Fitting a minibinder to a NADAR domain

A surface that mixes aromatic rings and small alanines with lysines and arginines poses a chemical problem: a binder must cover the nonpolar parts without stranding the charges. Here that surface belongs to a NADAR domain-containing protein from Gammaproteobacteria, and the binder is a 68-residue minibinder that meets it with two helices. All structures and binding effects are computed rather than measured, and may be mistaken.

Target sequence: MFTANLAMEKAFQFSRFDLSNPLSTCSAHPILLDDENWLTCEHYVQAKTLRSAQHAQKVASLPTGEKAYAYGKAWYRANIADYKTTAPIMMKRALYTKVQMYEEVREALFATEDRLIVETSQYDYFWGIGRDQRGLNHIGKAWMDIRDKLQAAS

Starting binder: NLSESERAFLRGEIRMARGFIRKLEARLRRLEASDDDSEEREMKIDETRQDIRDNRFVLEMLEEELAQ

Each step mutates the reference, meaning the best design so far. Mutated positions always belong to the binder, and the residues they touch belong to the target.

Step 1 combines F9E and E13N in helix 1, where F9 rests against Q54 and H55, and E13 touches W75 and hydrogen-bonds to Y71. Predicted recognition of the target is poorer. No reliable bound arrangement emerges, and either the lost ring or the shortened, neutralized side chain could be responsible.

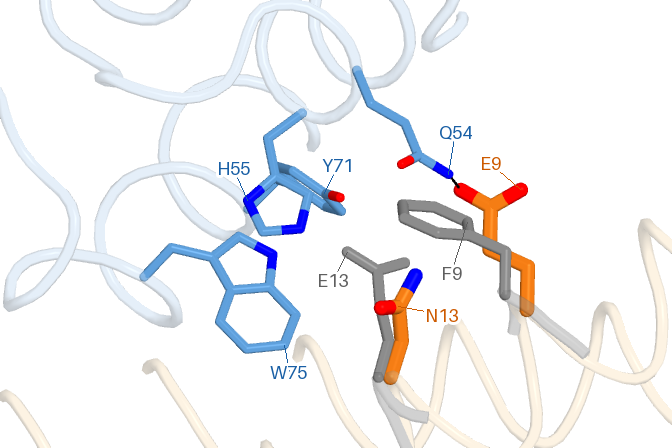
F9E and E13N near Q54, H55, Y71 and W75, with old side chains gray, new ones orange and target residues blue. The close-ups each come from a single predicted structure, whose polar contacts are dashed; the discussion ignores those that don't recur across predictions.

Step 2 makes V58Y in helix 2, where the valine nestles against A70, Y71 and A74. Taken on its own, V58Y appears to disfavor binding in the prediction. The binder has no dependable placement, probably because tyrosine is too large for so close a fit.

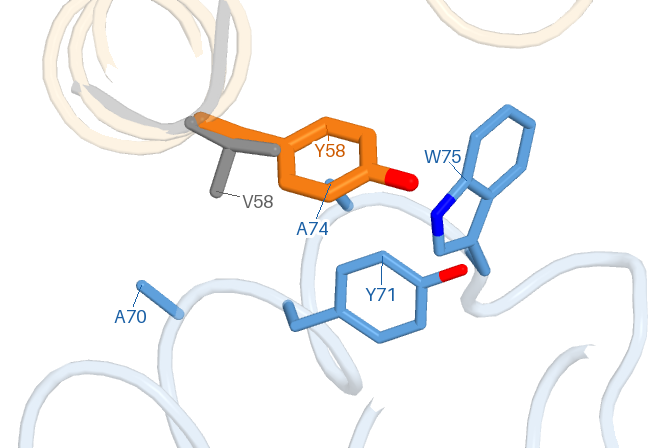
V58Y laid onto the earlier design's pose, with A70, Y71, A74 and W75.

Step 3, F9K, replaces the ring beside Q54 and H55 with lysine. This mutant is classed as reducing predicted affinity. Its position on the target is uncertain, suggesting that a flexible, charged chain substitutes poorly for a flat nonpolar face.

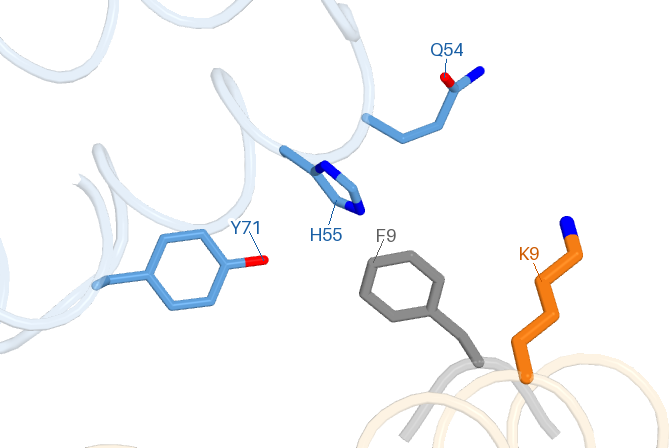
F9K beside Q54, H55 and Y71.

Step 4 makes E47I in helix 2, at a glutamate that only grazes Y123 and Y125. The change leaves computed affinity about the same. Isoleucine grazes the same rings, so this position seems peripheral, and the binder's F20 gains contact with R77 to no evident benefit.

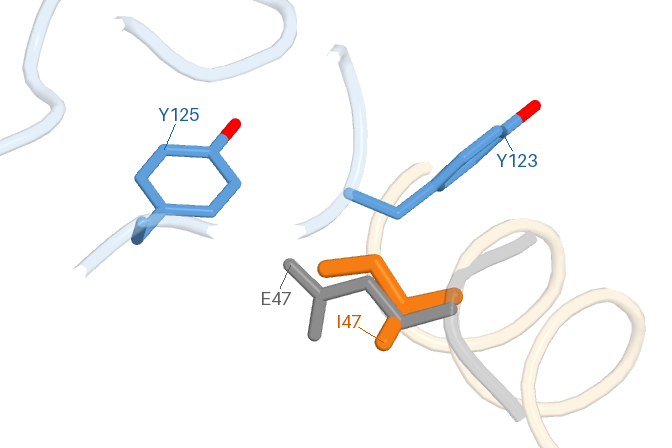
E47I near Y123 and Y125.

Step 5 pairs E47K, at that same position, with E65D, which shortens the helix 2 glutamate salt-bridged to K58. The modelled interaction is weakened. With no trustworthy pose, the charge reversal and the shorter reach are both suspects.

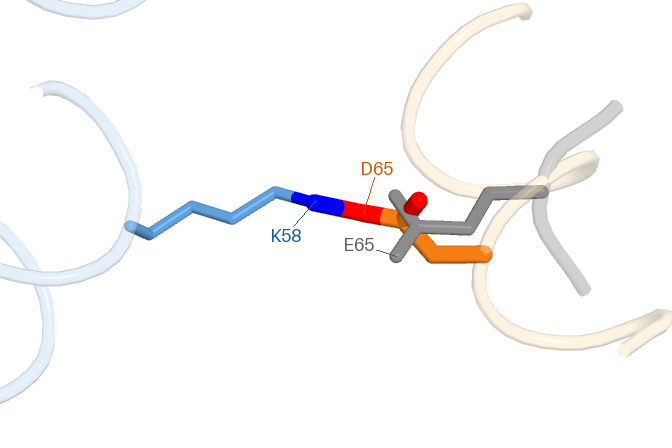
E65D and the target's K58.

Step 6, Q50N, shortens a helix 2 amide lying against Y123. This variant is a stronger predicted binder and becomes the reference. N50 still meets Y123, while the binder's E13 loses its contact with W75 and D51 its salt bridge to K73. These contacts do not explain the gain.

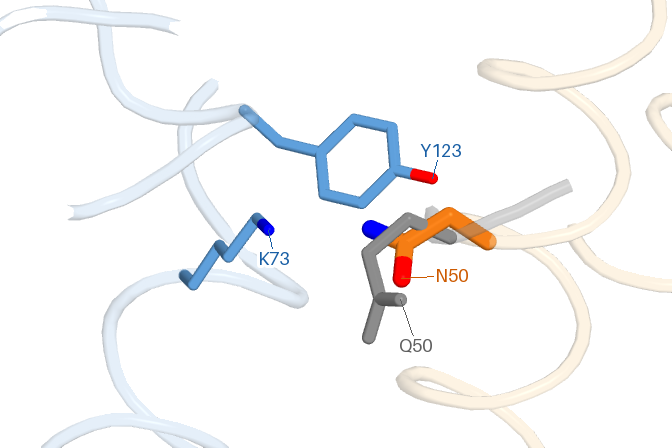
Q50N with K73 and Y123.

Step 7 combines G12R, at a helix 1 glycine with no lasting target contact, and D54I, at a helix 2 aspartate now salt-bridged to K73. Predicted recognition is far better, and both mutations enter the reference. R12 just brushes Q54, while I54 lies against A70 and K73. Lysine has a long hydrocarbon stem, and covering it may be worth more than an exposed ion pair. Replacing glycine may also steady the helix, so the credit cannot be divided.

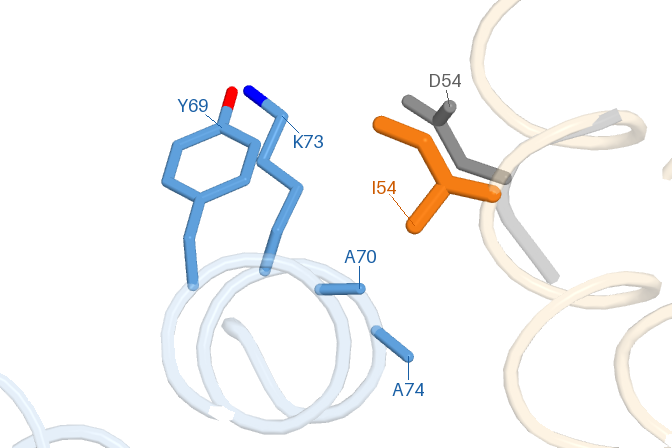
D54I among Y69, A70, K73 and A74.

Step 8 brings M16V in helix 1 together with M43V and N55F in helix 2. In the reference, M16 has no stable partner, M43 skims Y125 and N55 touches A74. Together, these appear to disfavor modelled binding. V16 meets W75, V43 skims R131 and F55 stays on A74. The ring may crowd that spot, or the valines, which suit helices less well than methionine, may be costly.

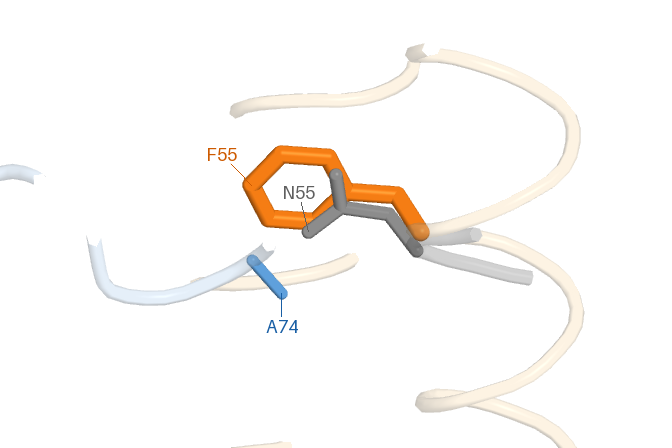
N55F beside A74.

Step 9 pairs E13D with D51M. E13 now hydrogen-bonds to H55 and Y71, while D51 in helix 2 has no persistent contact. The mutant is classed as roughly neutral for predicted affinity and is not kept. D13 retains the hydrogen bonds and touches W75, and M51 reaches K73 and Y76. A shorter acid seems workable here, although opposing effects could cancel.

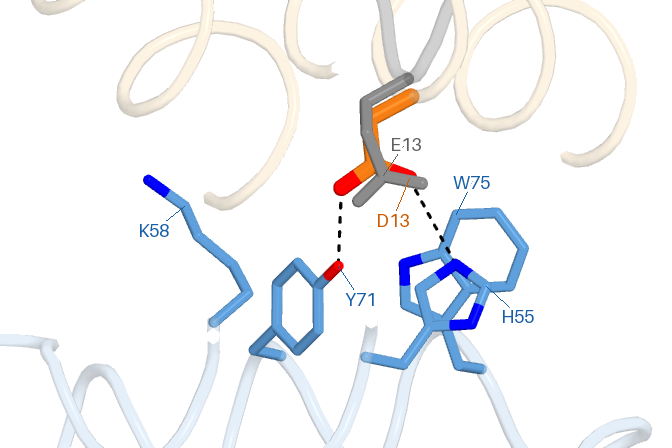
E13D with H55, K58, Y71 and W75.

Step 10 combines F9Q, E13D and I54V. F9 lies against Q54, H55 and K58, E13 bonds to H55 and Y71, and I54 covers A70 and K73. These changes greatly decrease computed affinity. The binder shifts: Q9 hydrogen-bonds to Q54, D13 touches W75 but forms neither of E13's bonds, and V54 meets A70, K73 and A74. Since E13D was tolerated in step 9, the loss of nonpolar surface at 9 or 54 is the likelier cause.

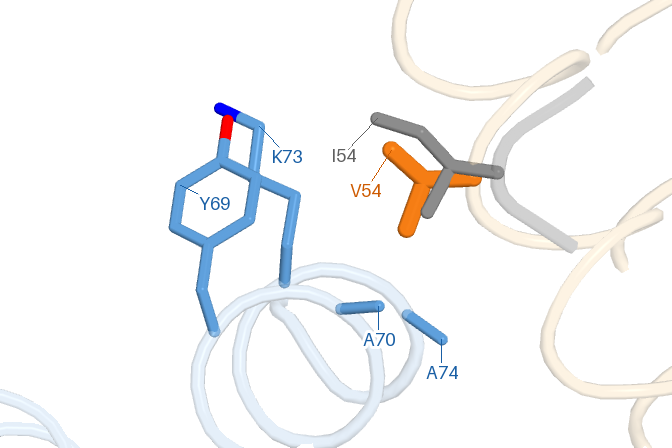
I54V with Y69, A70, K73 and A74.

Step 11 makes F20L, D46Y and I54V. F20 in helix 1 leans on W75, D46 in helix 2 forms a salt bridge with R131, and I54 sits on A70 and K73. The predicted interaction is greatly weakened. The binder settles elsewhere, with L20 skirting Y123, Y46 hydrogen-bonded to D18, and V54 against F17 and Y69. Altering several supports at once probably unseats it, but no single culprit is identified.

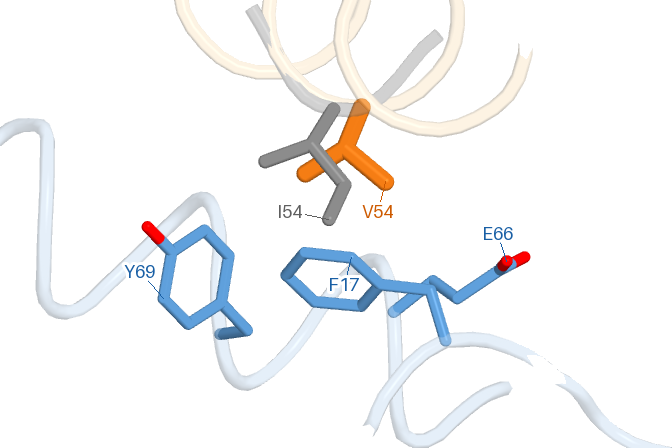
I54V with the old binder laid onto the new pose, near F17, E66 and Y69.

Step 12 makes F9M and E13G, replacing the ring against Q54, H55 and K58 and the acid bonded to H55 and Y71. This variant is a far weaker predicted binder. No convincing pose is found. Glycine offers no side-chain hydrogen bonds and tends to loosen helices, so methionine at 9 cannot be judged separately.

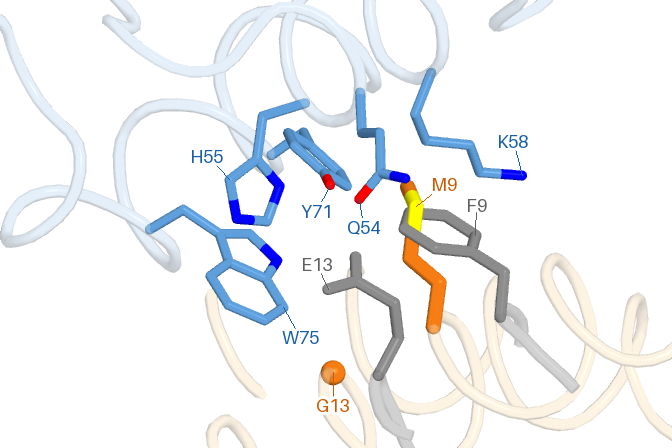
F9M and E13G near Q54, H55, K58, Y71 and W75.

Step 13, L24Y, changes a helix 1 leucine that makes no regular contact with the target. Modelled recognition is poorer. Y24 finds no partner either, while the binder's M43 gains Y125 and I54 gains A74, so the contacts leave the decline unexplained.

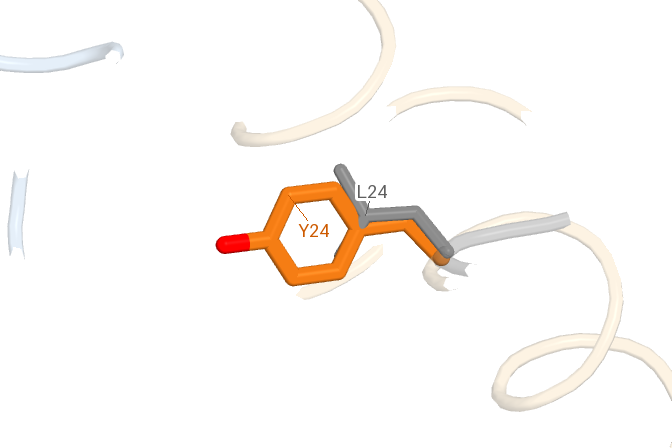
L24Y, with no target residue close enough to draw.

Step 14 makes E65D alone, shortening the acid paired with K58. By itself, it appears to disfavor predicted binding. The salt bridge survives, but aspartate may reach the lysine with less comfortable geometry. This could also account for some of the loss in step 5.

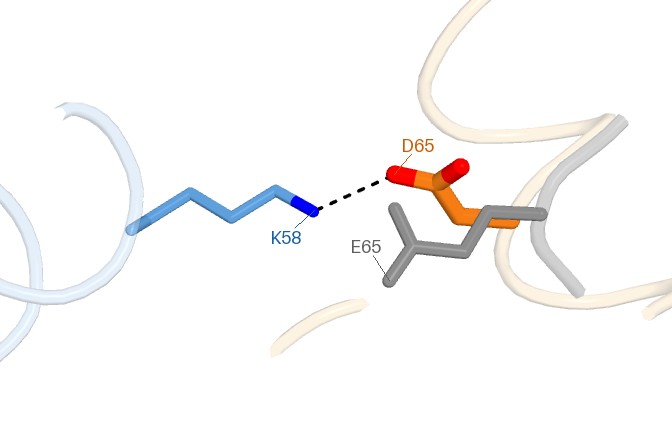
E65D beside K58.

Step 15 combines S3T in a loop with A17I and L24Y in helix 1, and none of the old residues touches the target consistently. The mutant is classed as enhancing predicted affinity, and all three mutations join the reference. I17 lies against W75, Y24 brushes Y76 and R77, T3 remains without a partner, and the binder's E13 gains a hydrogen bond to W75. Because L24Y alone fared worse, covering the tryptophan with isoleucine is a plausible explanation, though A17I is not tested separately.

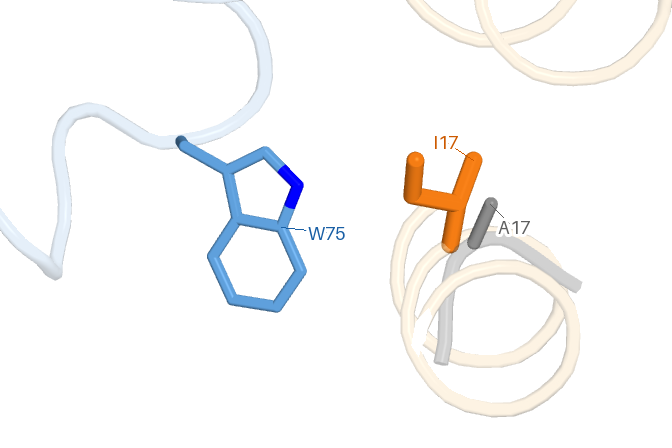
A17I beside W75.

Step 16 makes K44G, N50R and I54S in helix 2. K44 has no settled contact, N50 touches Y123, and I54 covers A70 and K73. These changes sharply decrease expected affinity. The bound arrangement is unresolved; a loosened helix, a bulky new charge and lost nonpolar cover could each contribute.

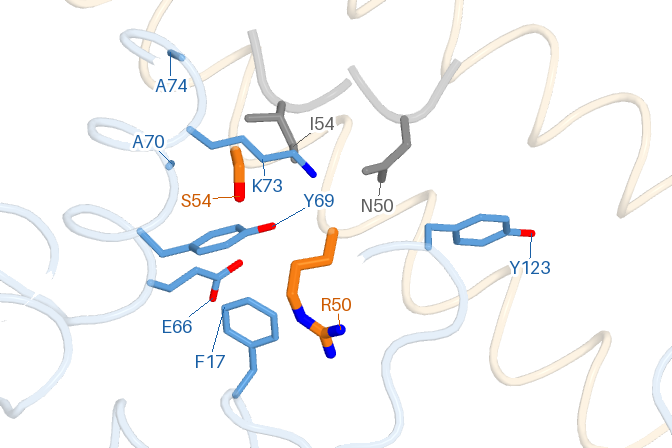
N50R and I54S with Y69, A70, K73, A74 and Y123 among the nearby target residues.

The best design overall comes from step 15 and carries S3T, G12R, A17I, L24Y, Q50N and D54I. It is predicted to bind far better than the start, through a confidently modelled interface.

Final binder: NLTESERAFLRREIRMIRGFIRKYEARLRRLEASDDDSEEREMKIDETRNDIRINRFVLEMLEEELAQ

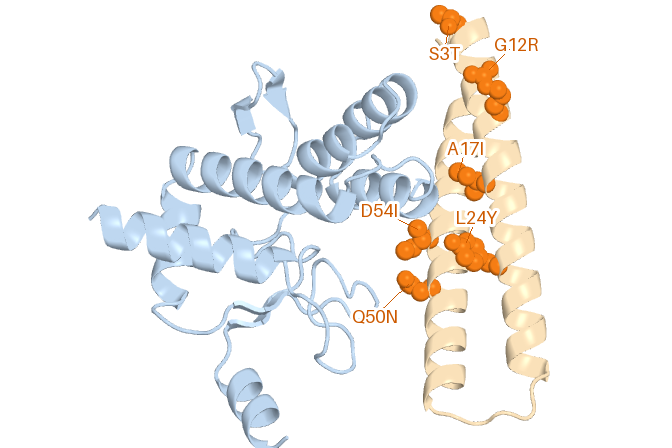
The whole final complex, with the target pale blue, the binder pale orange and side chains that differ from the start as orange spheres.

For this target, the predictions favor nonpolar cover with well-placed polar partners. On binder helix 1, that means phenylalanine at 9 against Q54 and K58, an acid at 13 to hydrogen-bond with H55 and Y71, and M16, I17 and F20 around the target's W75. On helix 2, they favor isoleucine at 54 over A70 and K73, a compact valine at 58 against A70, Y71 and A74, asparagine rather than glutamine at 50 beside Y123, and glutamate rather than aspartate at 65 for K58. The binder's F57 and M61 extend the cover around K67, though neither is varied here.

The clearest things to avoid are lysine at 9 and a large ring at 58. Every variant that replaces F9, shrinks I54 or puts glycine in a helix also has poorer predicted binding, although most of that evidence comes from combined mutations.